Engineer: How does a small helical binder cover a patch where aromatic and aliphatic side chains lie among polar and charged ones? It has to bury the greasy surface without stranding groups that need water or a partner. The target is the sulfur reduction protein DsrE from Desulfonatronum sp. SC1.

Target sequence: MNVAYVFSTQNSHYILSNMILPQLKQGGHGLTVVGMFFFVDNTFMLVKGNDIGERLTKISQETGILIMACDKWAFVRKINDDLVAAARLGCFPDLHAALKDVALSQVITL

Starting minibinder: DRMAEKALEEARERFGDSKTDEQYEKALDFFKEIAYNLREQGVSEEDVDEFSTEALDFQLALN

Backbone model:
């Protein structure tokens, strides 16, 4: 079952850092994660040097998981040129286009 | 809720019978969830409308 995460709340950082990332690294997550979309101030997790963003870059390079930051918020926050290597800029239409060849069955919002 | 219902009506015009009522209901729920999360973070109503509508369409495009 292929899923994508949308990180859209203030709790996203905690859940990603303490639950999702450890499960992906160690196994036992149980789902095939094909993409992650970062919304509002969750885009700060993808700034160069951020621990979570650097961990995601490594996982993305190993597994092909798409990492996308909301382009509007990255621009407004002036971090659009300072994102980690794996991060792409876009919004929901870009996310759909990037994932259209994957049988994406569910989107999980956190 | 007016925002969500308008977005759903417009989506039904775009997708028609290619999607089931269950798929539309799921997309409406996704719209409402995204809208709620954005409002909790102080996002303007204009941006809430824009992003939640895009999220609704994204959910409908699945499957």
């Amino acid at each position: 079952m292929n899923v994508a995460y949308v990180f859209s709340t203030q709790n996203s950082h905690y859940i990603l850092s303490n639950m999702i990332l450890p499960q992906l690294k160690q196994g036992g997550h149980g789902l095939t994660v094909v993409g992650m979309f970062f919304f509002v101030d969750n885009t700060f997790m993808l700034v160069k040097g951020n621990d979570i963003g650097e961990r995601l870059t490594k996982i993305s390079q190993e597994t092909g998981i798409l990492i996308m930051a909301c382009d509007k918020w990255a621009f407004v926050r002036k971090i659009n040129d300072d994102l980690v290597a794996a991060a792409r800029l876009g919004c929901f239409p870009d996310l759909h286009a990037a994932l259209k060849d994957v049988a994406l069955s569910q989107v999980i919002t956190l | 809720d007016r925002m969500a219902e308008k977005a759903l009506e417009e989506a039904r015009e775009r997708f028609g019978d290619s999607k089931t009522d269950e798929q539309y209901e799921k997309a409406l729920d996704f719209f409402k969830e995204i809208a709620y999360n954005l409002r909790e973070q102080g996002v303007s109503e204009e941006d809430v409308d824009e992003f939640s509508t895009e999220a609704l369409d994204f959910q409908l495009a699945l499957n």

Analyst: Every structure and outcome here comes from computed models of the complex, not from measurement. The binder presents its second and third helices to DsrE. Each variant is compared with the baseline, the best design so far.

Engineer: Binder F58, in helix 3, touches target F92, L95, H96 and V107. What does F58->L do?

Analyst: The calculation is about indifferent, so the baseline stays. Leucine keeps those partners except L95. Elsewhere, binder I34 gains contact with target T109, while binder E33 loses its hydrogen bond to it.

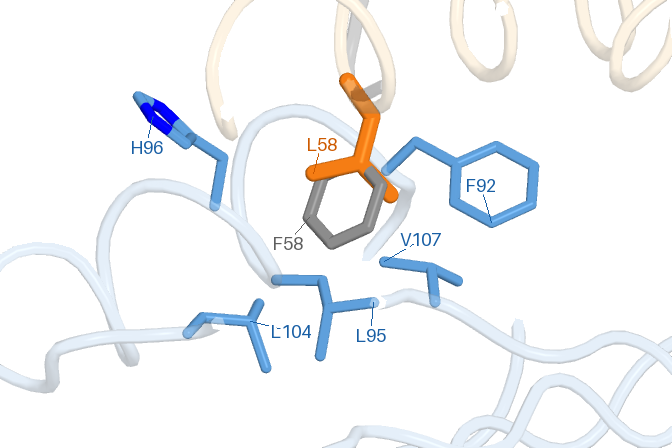
F58->L beside target F92, L95, H96 and V107, with the old side chain gray, the new one orange and target residues blue. These views use one predicted model apiece and draw its polar contacts as dashes; the text follows the consensus of the predictions, so the two can differ.

Engineer: In helix 2, E33 hydrogen-bonds to target T109 and L38 rests against target F39. What about E33->D/L38->Y?

Analyst: It underperforms in silico and is dropped. No reliable binding pose emerges, so contacts cannot tell us whether the shorter acid or the bulkier ring is responsible.

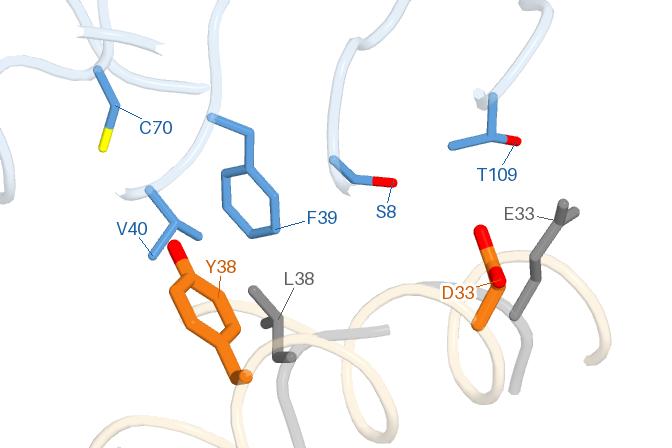
E33->D/L38->Y near target S8, F39, V40 and T109.

Engineer: And L38->M/F58->L, changing the residues against target F39 and the patch around F92?

Analyst: That is favored by the calculation and becomes the baseline. M38 reaches target F39 and V40, while L58 meets F92, L95 and H96. Binder I34 also gains target F39 and T109. Since F58->L alone is neutral, methionine probably supplies the benefit, perhaps because its flexible chain lets its neighbors settle.

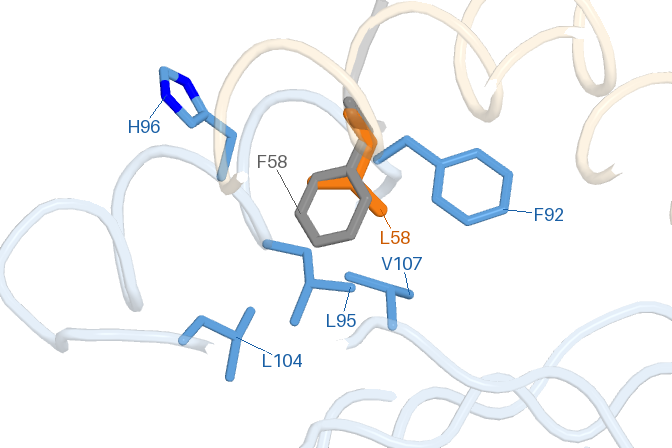
F58->L among target F92, L95, H96 and V107.

Engineer: Binder Q41 hydrogen-bonds to the backbone of target S8 and touches Q10 and V40. Binder A55 meets target F92. How does Q41->W/A55->L fare?

Analyst: It outperforms in silico, and both mutations carry forward. W41 keeps the glutamine's interactions and adds target T9 and D41, L55 stays on F92, and binder E40 gains a backbone hydrogen bond with target Q10. Tryptophan offers a hydrogen-bond donor on a broad ring, which may suit this partly polar edge, though neither mutation is tested alone.

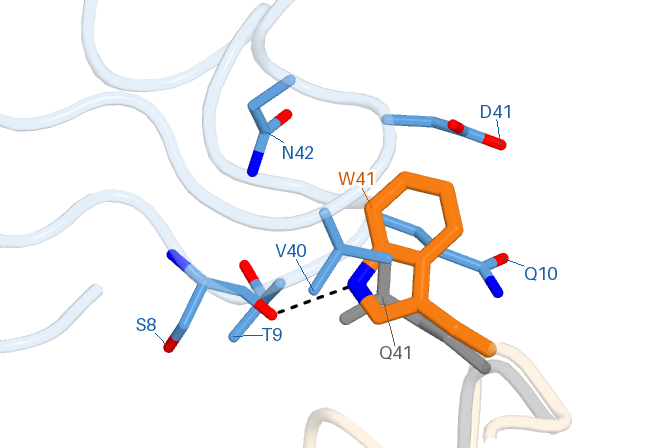
Q41->W beside target S8, T9, Q10, V40 and D41.

Engineer: At the binder's tail, A61 contacts target H96 and N63 grazes target S105. What comes of A61->L/N63->H?

Analyst: The calculation disfavors it, so the baseline holds. L61 still meets H96 and H63 reaches target Q106, but binder F30 loses target T109. Extra bulk at the tail may shift the packing elsewhere.

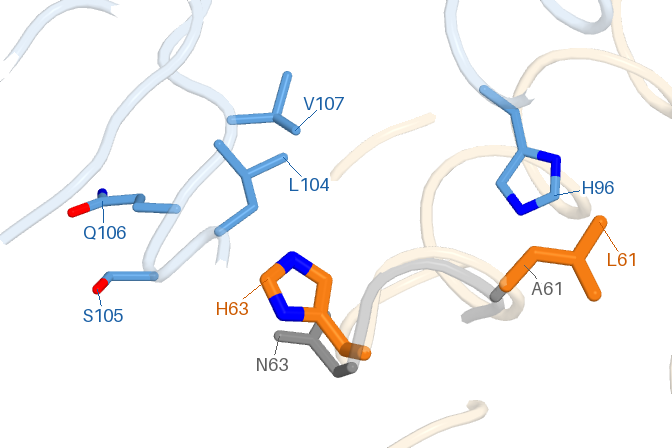
A61->L/N63->H near target H96, S105 and Q106.

Engineer: Binder F30 lies against target V107 and T109, and binder N37 hydrogen-bonds to target S8. What about F30->I/N37->E?

Analyst: It is strongly disfavored, with no dependable pose, and is set aside. Losing the ring or putting a charge beside S8 could each be costly.

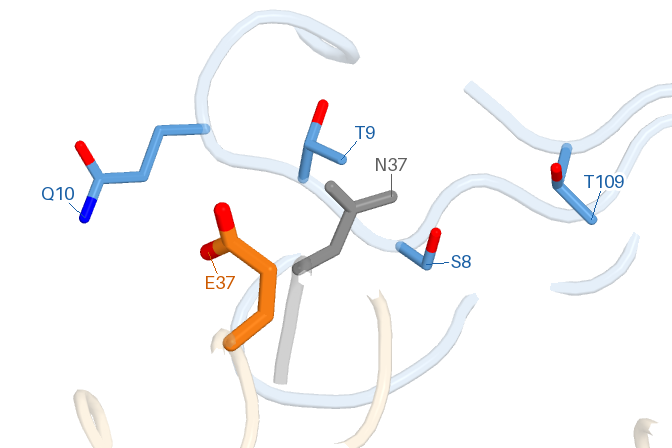
N37->E beside target S8, T9 and Q10.

Engineer: Binder E50 forms a salt bridge with target K72, while binder L62 touches target H96 and L104. How does E50->Y/L62->M compare?

Analyst: It underperforms by a wide margin in silico and is not kept. M62 retains the same partners, and Y50 lies against K72 without pairing its charge. The lost salt bridge is the likelier cause, though it is not isolated.

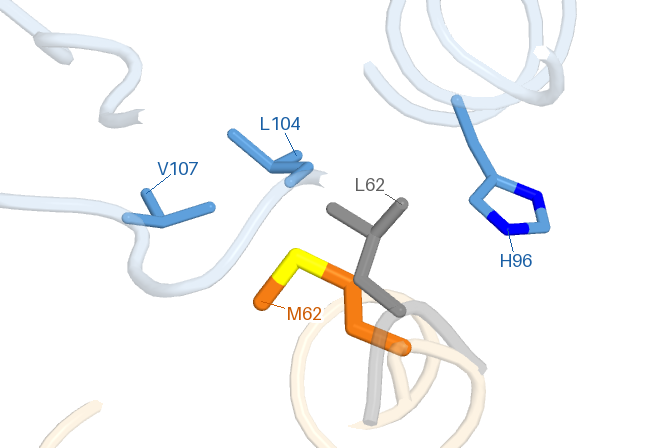
L62->M near target H96, L104 and V107.

Engineer: Take M38->Y/D47->Y. The methionine sits on target F39, and the aspartate pairs with target K72.

Analyst: The calculation heavily disfavors this variant and cannot place it reliably, so the baseline stands. Both variants with tyrosine at 38 fare poorly, suggesting crowding, but each carries another mutation.

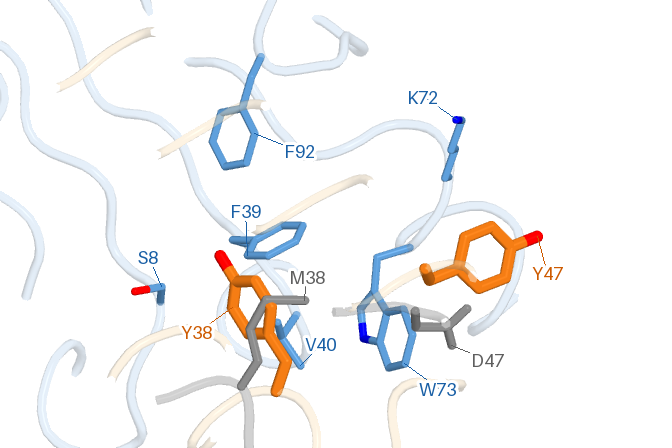
M38->Y/D47->Y with target F39, V40, K72 and W73.

Engineer: Suppose that aspartate changes along with binder Q59, which hydrogen-bonds to the backbone of target V107. What does D47->Y/Q59->K give?

Analyst: Another large drop in silico, and it is discarded. The pose is uncertain. Both D47->Y variants remove an acid from beside K72, a plausible cost that neither separates from its companion mutation.

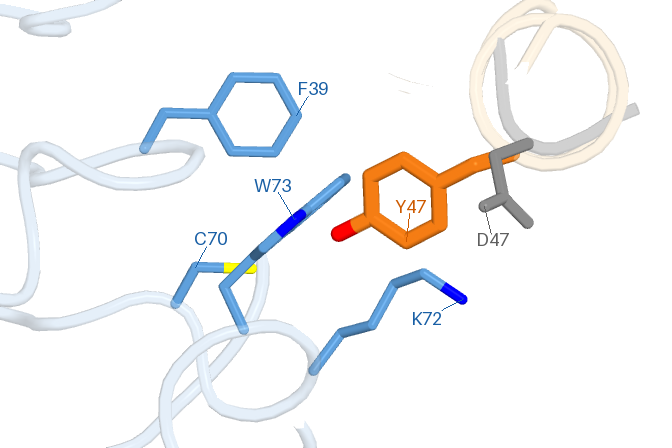
D47->Y, laid onto the earlier design's pose, near target F39, C70, K72 and W73.

Engineer: Binder I34 contacts target F39 and T109, and binder L55 contacts target F92. What happens with I34->F/L55->F?

Analyst: The pair greatly underperforms in silico and is left behind. F34 adds target F92, and F55 adds V107 and T109. However, binder F30 loses V107 and T109, and binder E33 loses T109. The new rings seem to displace existing packing.

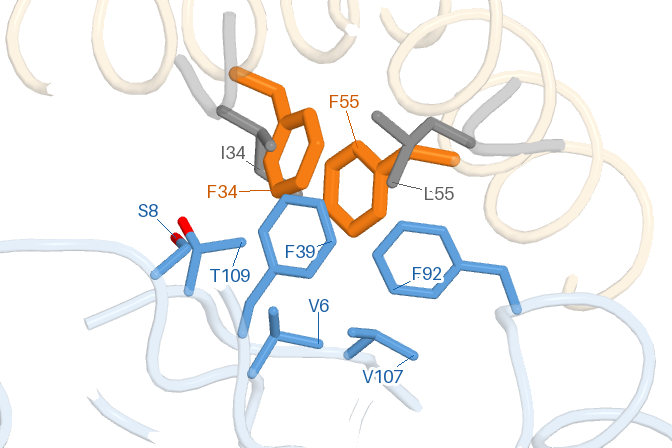
I34->F/L55->F among target F39, F92, V107 and T109.

Engineer: Binder W41 covers the target loops around S8 and V40, and binder L58 meets target F92, L95 and H96. And W41->H/L58->V?

Analyst: It is sharply disfavored by the calculation and goes no further. Both side chains shrink and may cover too little surface, but there is no trustworthy pose to confirm that.

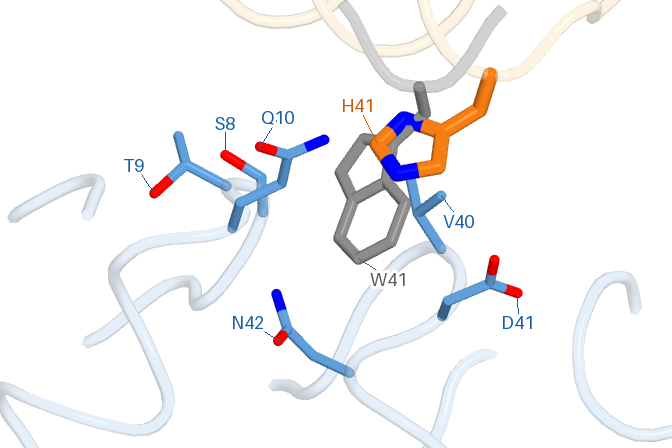
W41->H beside target S8, T9, Q10, V40 and D41.

Engineer: Binder E40 has its backbone hydrogen bond with target Q10, and E50 its salt bridge with target K72. What of E40->N/E50->I?

Analyst: It falls far below the baseline in silico and is dropped. N40 only brushes Q10, and I50 has no consistent partner. This again suggests that the charge at 50 matters, although the lost bond to Q10 may contribute.

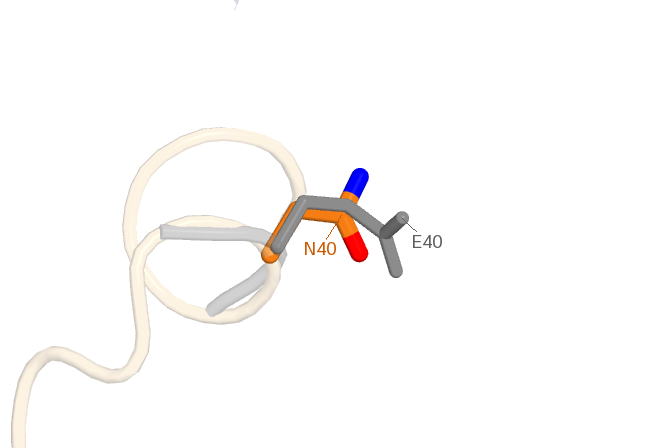
E40->N, with no target residue close enough to be drawn.

Engineer: Binder F51 nestles among target F39, K72, C91 and F92, while Q59 bonds to the backbone of target V107. How about F51->V/Q59->V?

Analyst: The calculation strongly disfavors it, leaving the baseline unchanged. No clear pose emerges. Valine probably cannot fill the ring's space, and its side chain cannot replace glutamine's hydrogen bond.

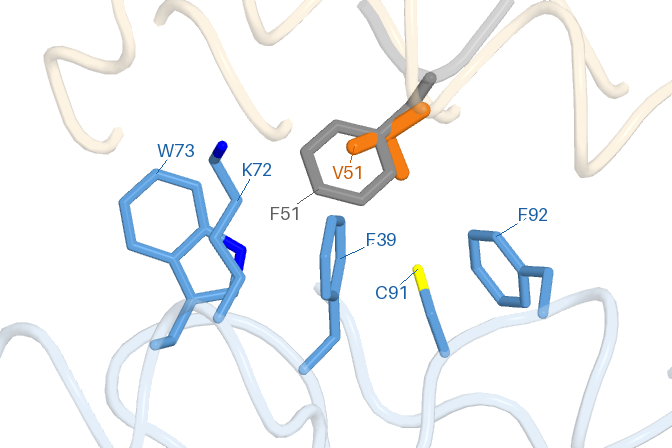
F51->V among target F39, K72, W73, C91 and F92.

Engineer: What does M38->A do alone, given that the methionine leans on target F39?

Analyst: It underperforms severely in silico, so methionine stays. Alanine still touches F39, but binder E40 loses its bond with target Q10, and binder W41 loses its bond to target S8 and its contact with D41. The longer chain may hold this end of helix 2 in position.

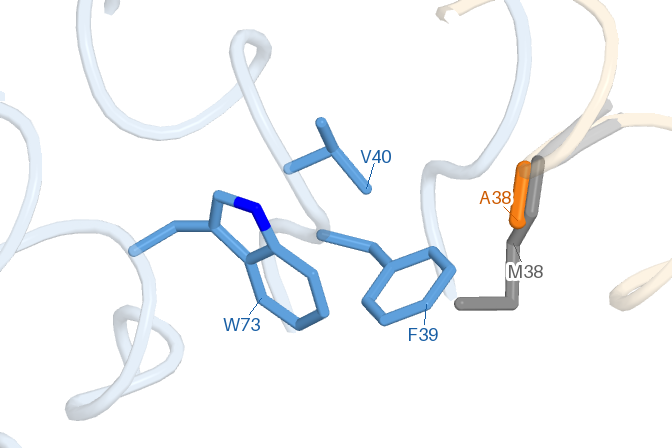
M38->A beside target F39, V40 and W73.

Engineer: Consider F30->E/L58->A. The phenylalanine covers target V107 and T109, and the leucine covers target F92, L95 and H96.

Analyst: It is heavily disfavored by the calculation and not retained. The binder has no reliable placement. Adding a charge at one hydrophobic contact and trimming another plausibly sacrifices burial.

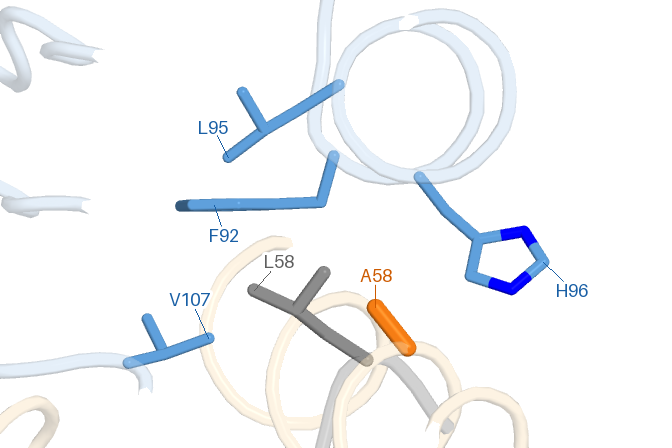
L58->A, laid onto the earlier design's pose, near target F92, L95, H96 and V107.

Engineer: With binder I34 on target F39 and T109, and binder E40 bonded to target Q10, what does I34->L/E40->D do?

Analyst: It underperforms greatly in silico and is rejected. L34 keeps both partners, but D40 scarcely reaches Q10, and binder E33 trades its packing against T109 for a hydrogen bond. These modest shifts do not readily explain so large a loss.

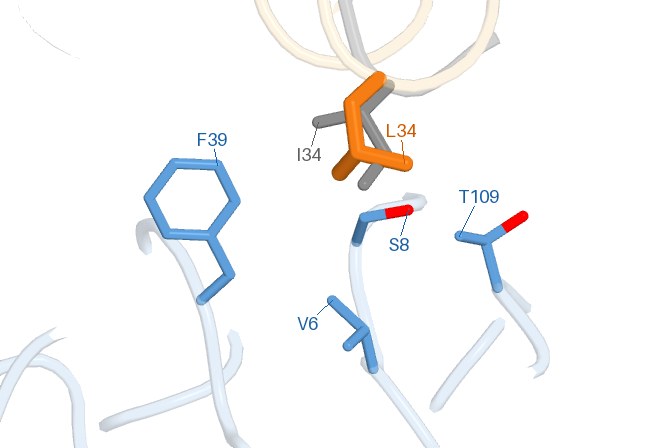
I34->L near target V6, S8, F39 and T109.

Engineer: Binder F51 sits between target F39 and F92, and binder E54 lies along target F92 and P93. What about F51->L/E54->G?

Analyst: Strongly disfavored in silico, it yields no convincing pose and is set aside. Leucine gives up the aromatic face, while glycine removes a side chain and tends to loosen helices. Either could be responsible.

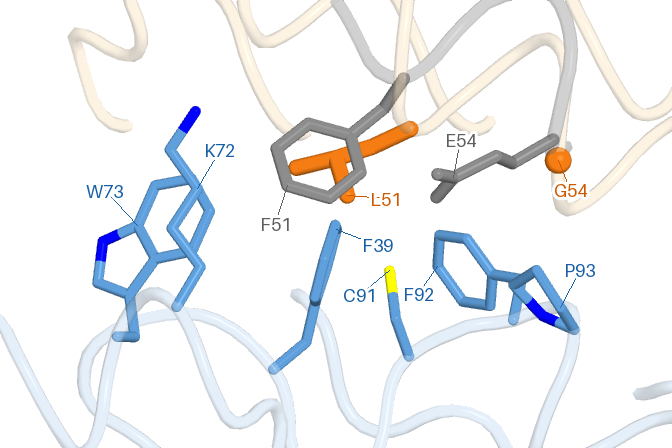
F51->L/E54->G with target F39, K72, W73, F92 and P93.

Engineer: L62, in the binder's tail, touches target H96 and L104. How does L62->I fare?

Analyst: The calculation favors it, and it becomes the baseline. I62 leaves H96, keeps L104 and gains target Q106 and V107, while binder M38 picks up target W73. Branching nearer the backbone may fit the target's strand better at the same side-chain size.

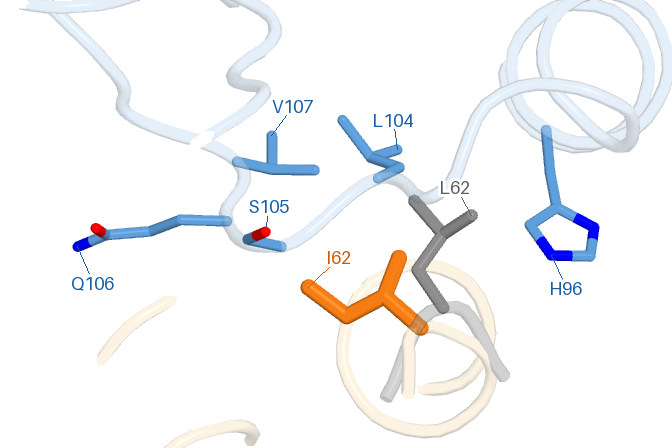
L62->I beside target H96, L104, Q106 and V107.

Engineer: Binder E33 rests against target T109. What does E33->I do?

Analyst: It underperforms by a large margin in silico, so glutamate stays. I33 hardly meets T109. Binder I34 also loses T109, M38 loses target W73, and E40 loses its bond with target Q10. The mutation may change how all of helix 2 sits.

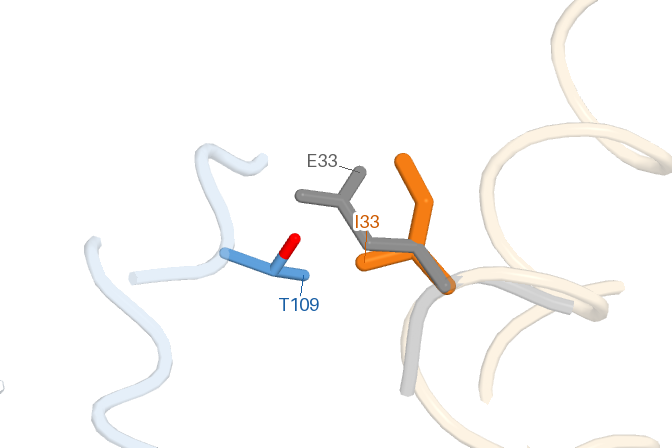
E33->I beside target T109.

Engineer: Which design comes out best overall?

Analyst: The one carrying L38->M/Q41->W/A55->L/F58->L/L62->I. It far outperforms the start in silico, and its interface is predicted with confidence.

Final sequence: DRMAEKALEEARERFGDSKTDEQYEKALDFFKEIAYNMREWGVSEEDVDEFSTELLDLQLAIN

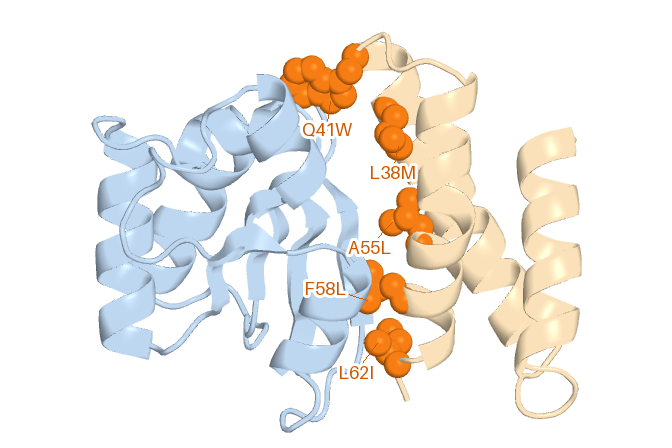
The whole final complex, with the target pale blue, the binder pale orange and side chains that differ from the start as orange spheres.

Engineer: So what does this target want from a binder?

Analyst: The predictions favor a closely fitted hydrophobic center. Binder F51 supplies a ring against target F39, W73 and F92, with a long, flexible M38 nearby. Aliphatic side chains at binder 34, 55 and 58 cover target F39 and the F92 patch, leaving room for binder F30 on target V107 and T109. Isoleucine at binder 62 suits the stretch from target L104 to V107.

At the edges, they favor tryptophan at binder 41 and asparagine at 37, both hydrogen-bonded to target S8. They also favor keeping binder E33 by target T109, E40 by target Q10, and acids facing target K72, which pairs with binder E50 and E54 in the final model.

They disfavor shrinking M38 or putting isoleucine at 33. On the less certain evidence of paired mutations, they also argue against removing the acids near K72, trimming binder 41 or 51, going smaller than leucine at 58, and crowding 34, 38 and 55 with rings.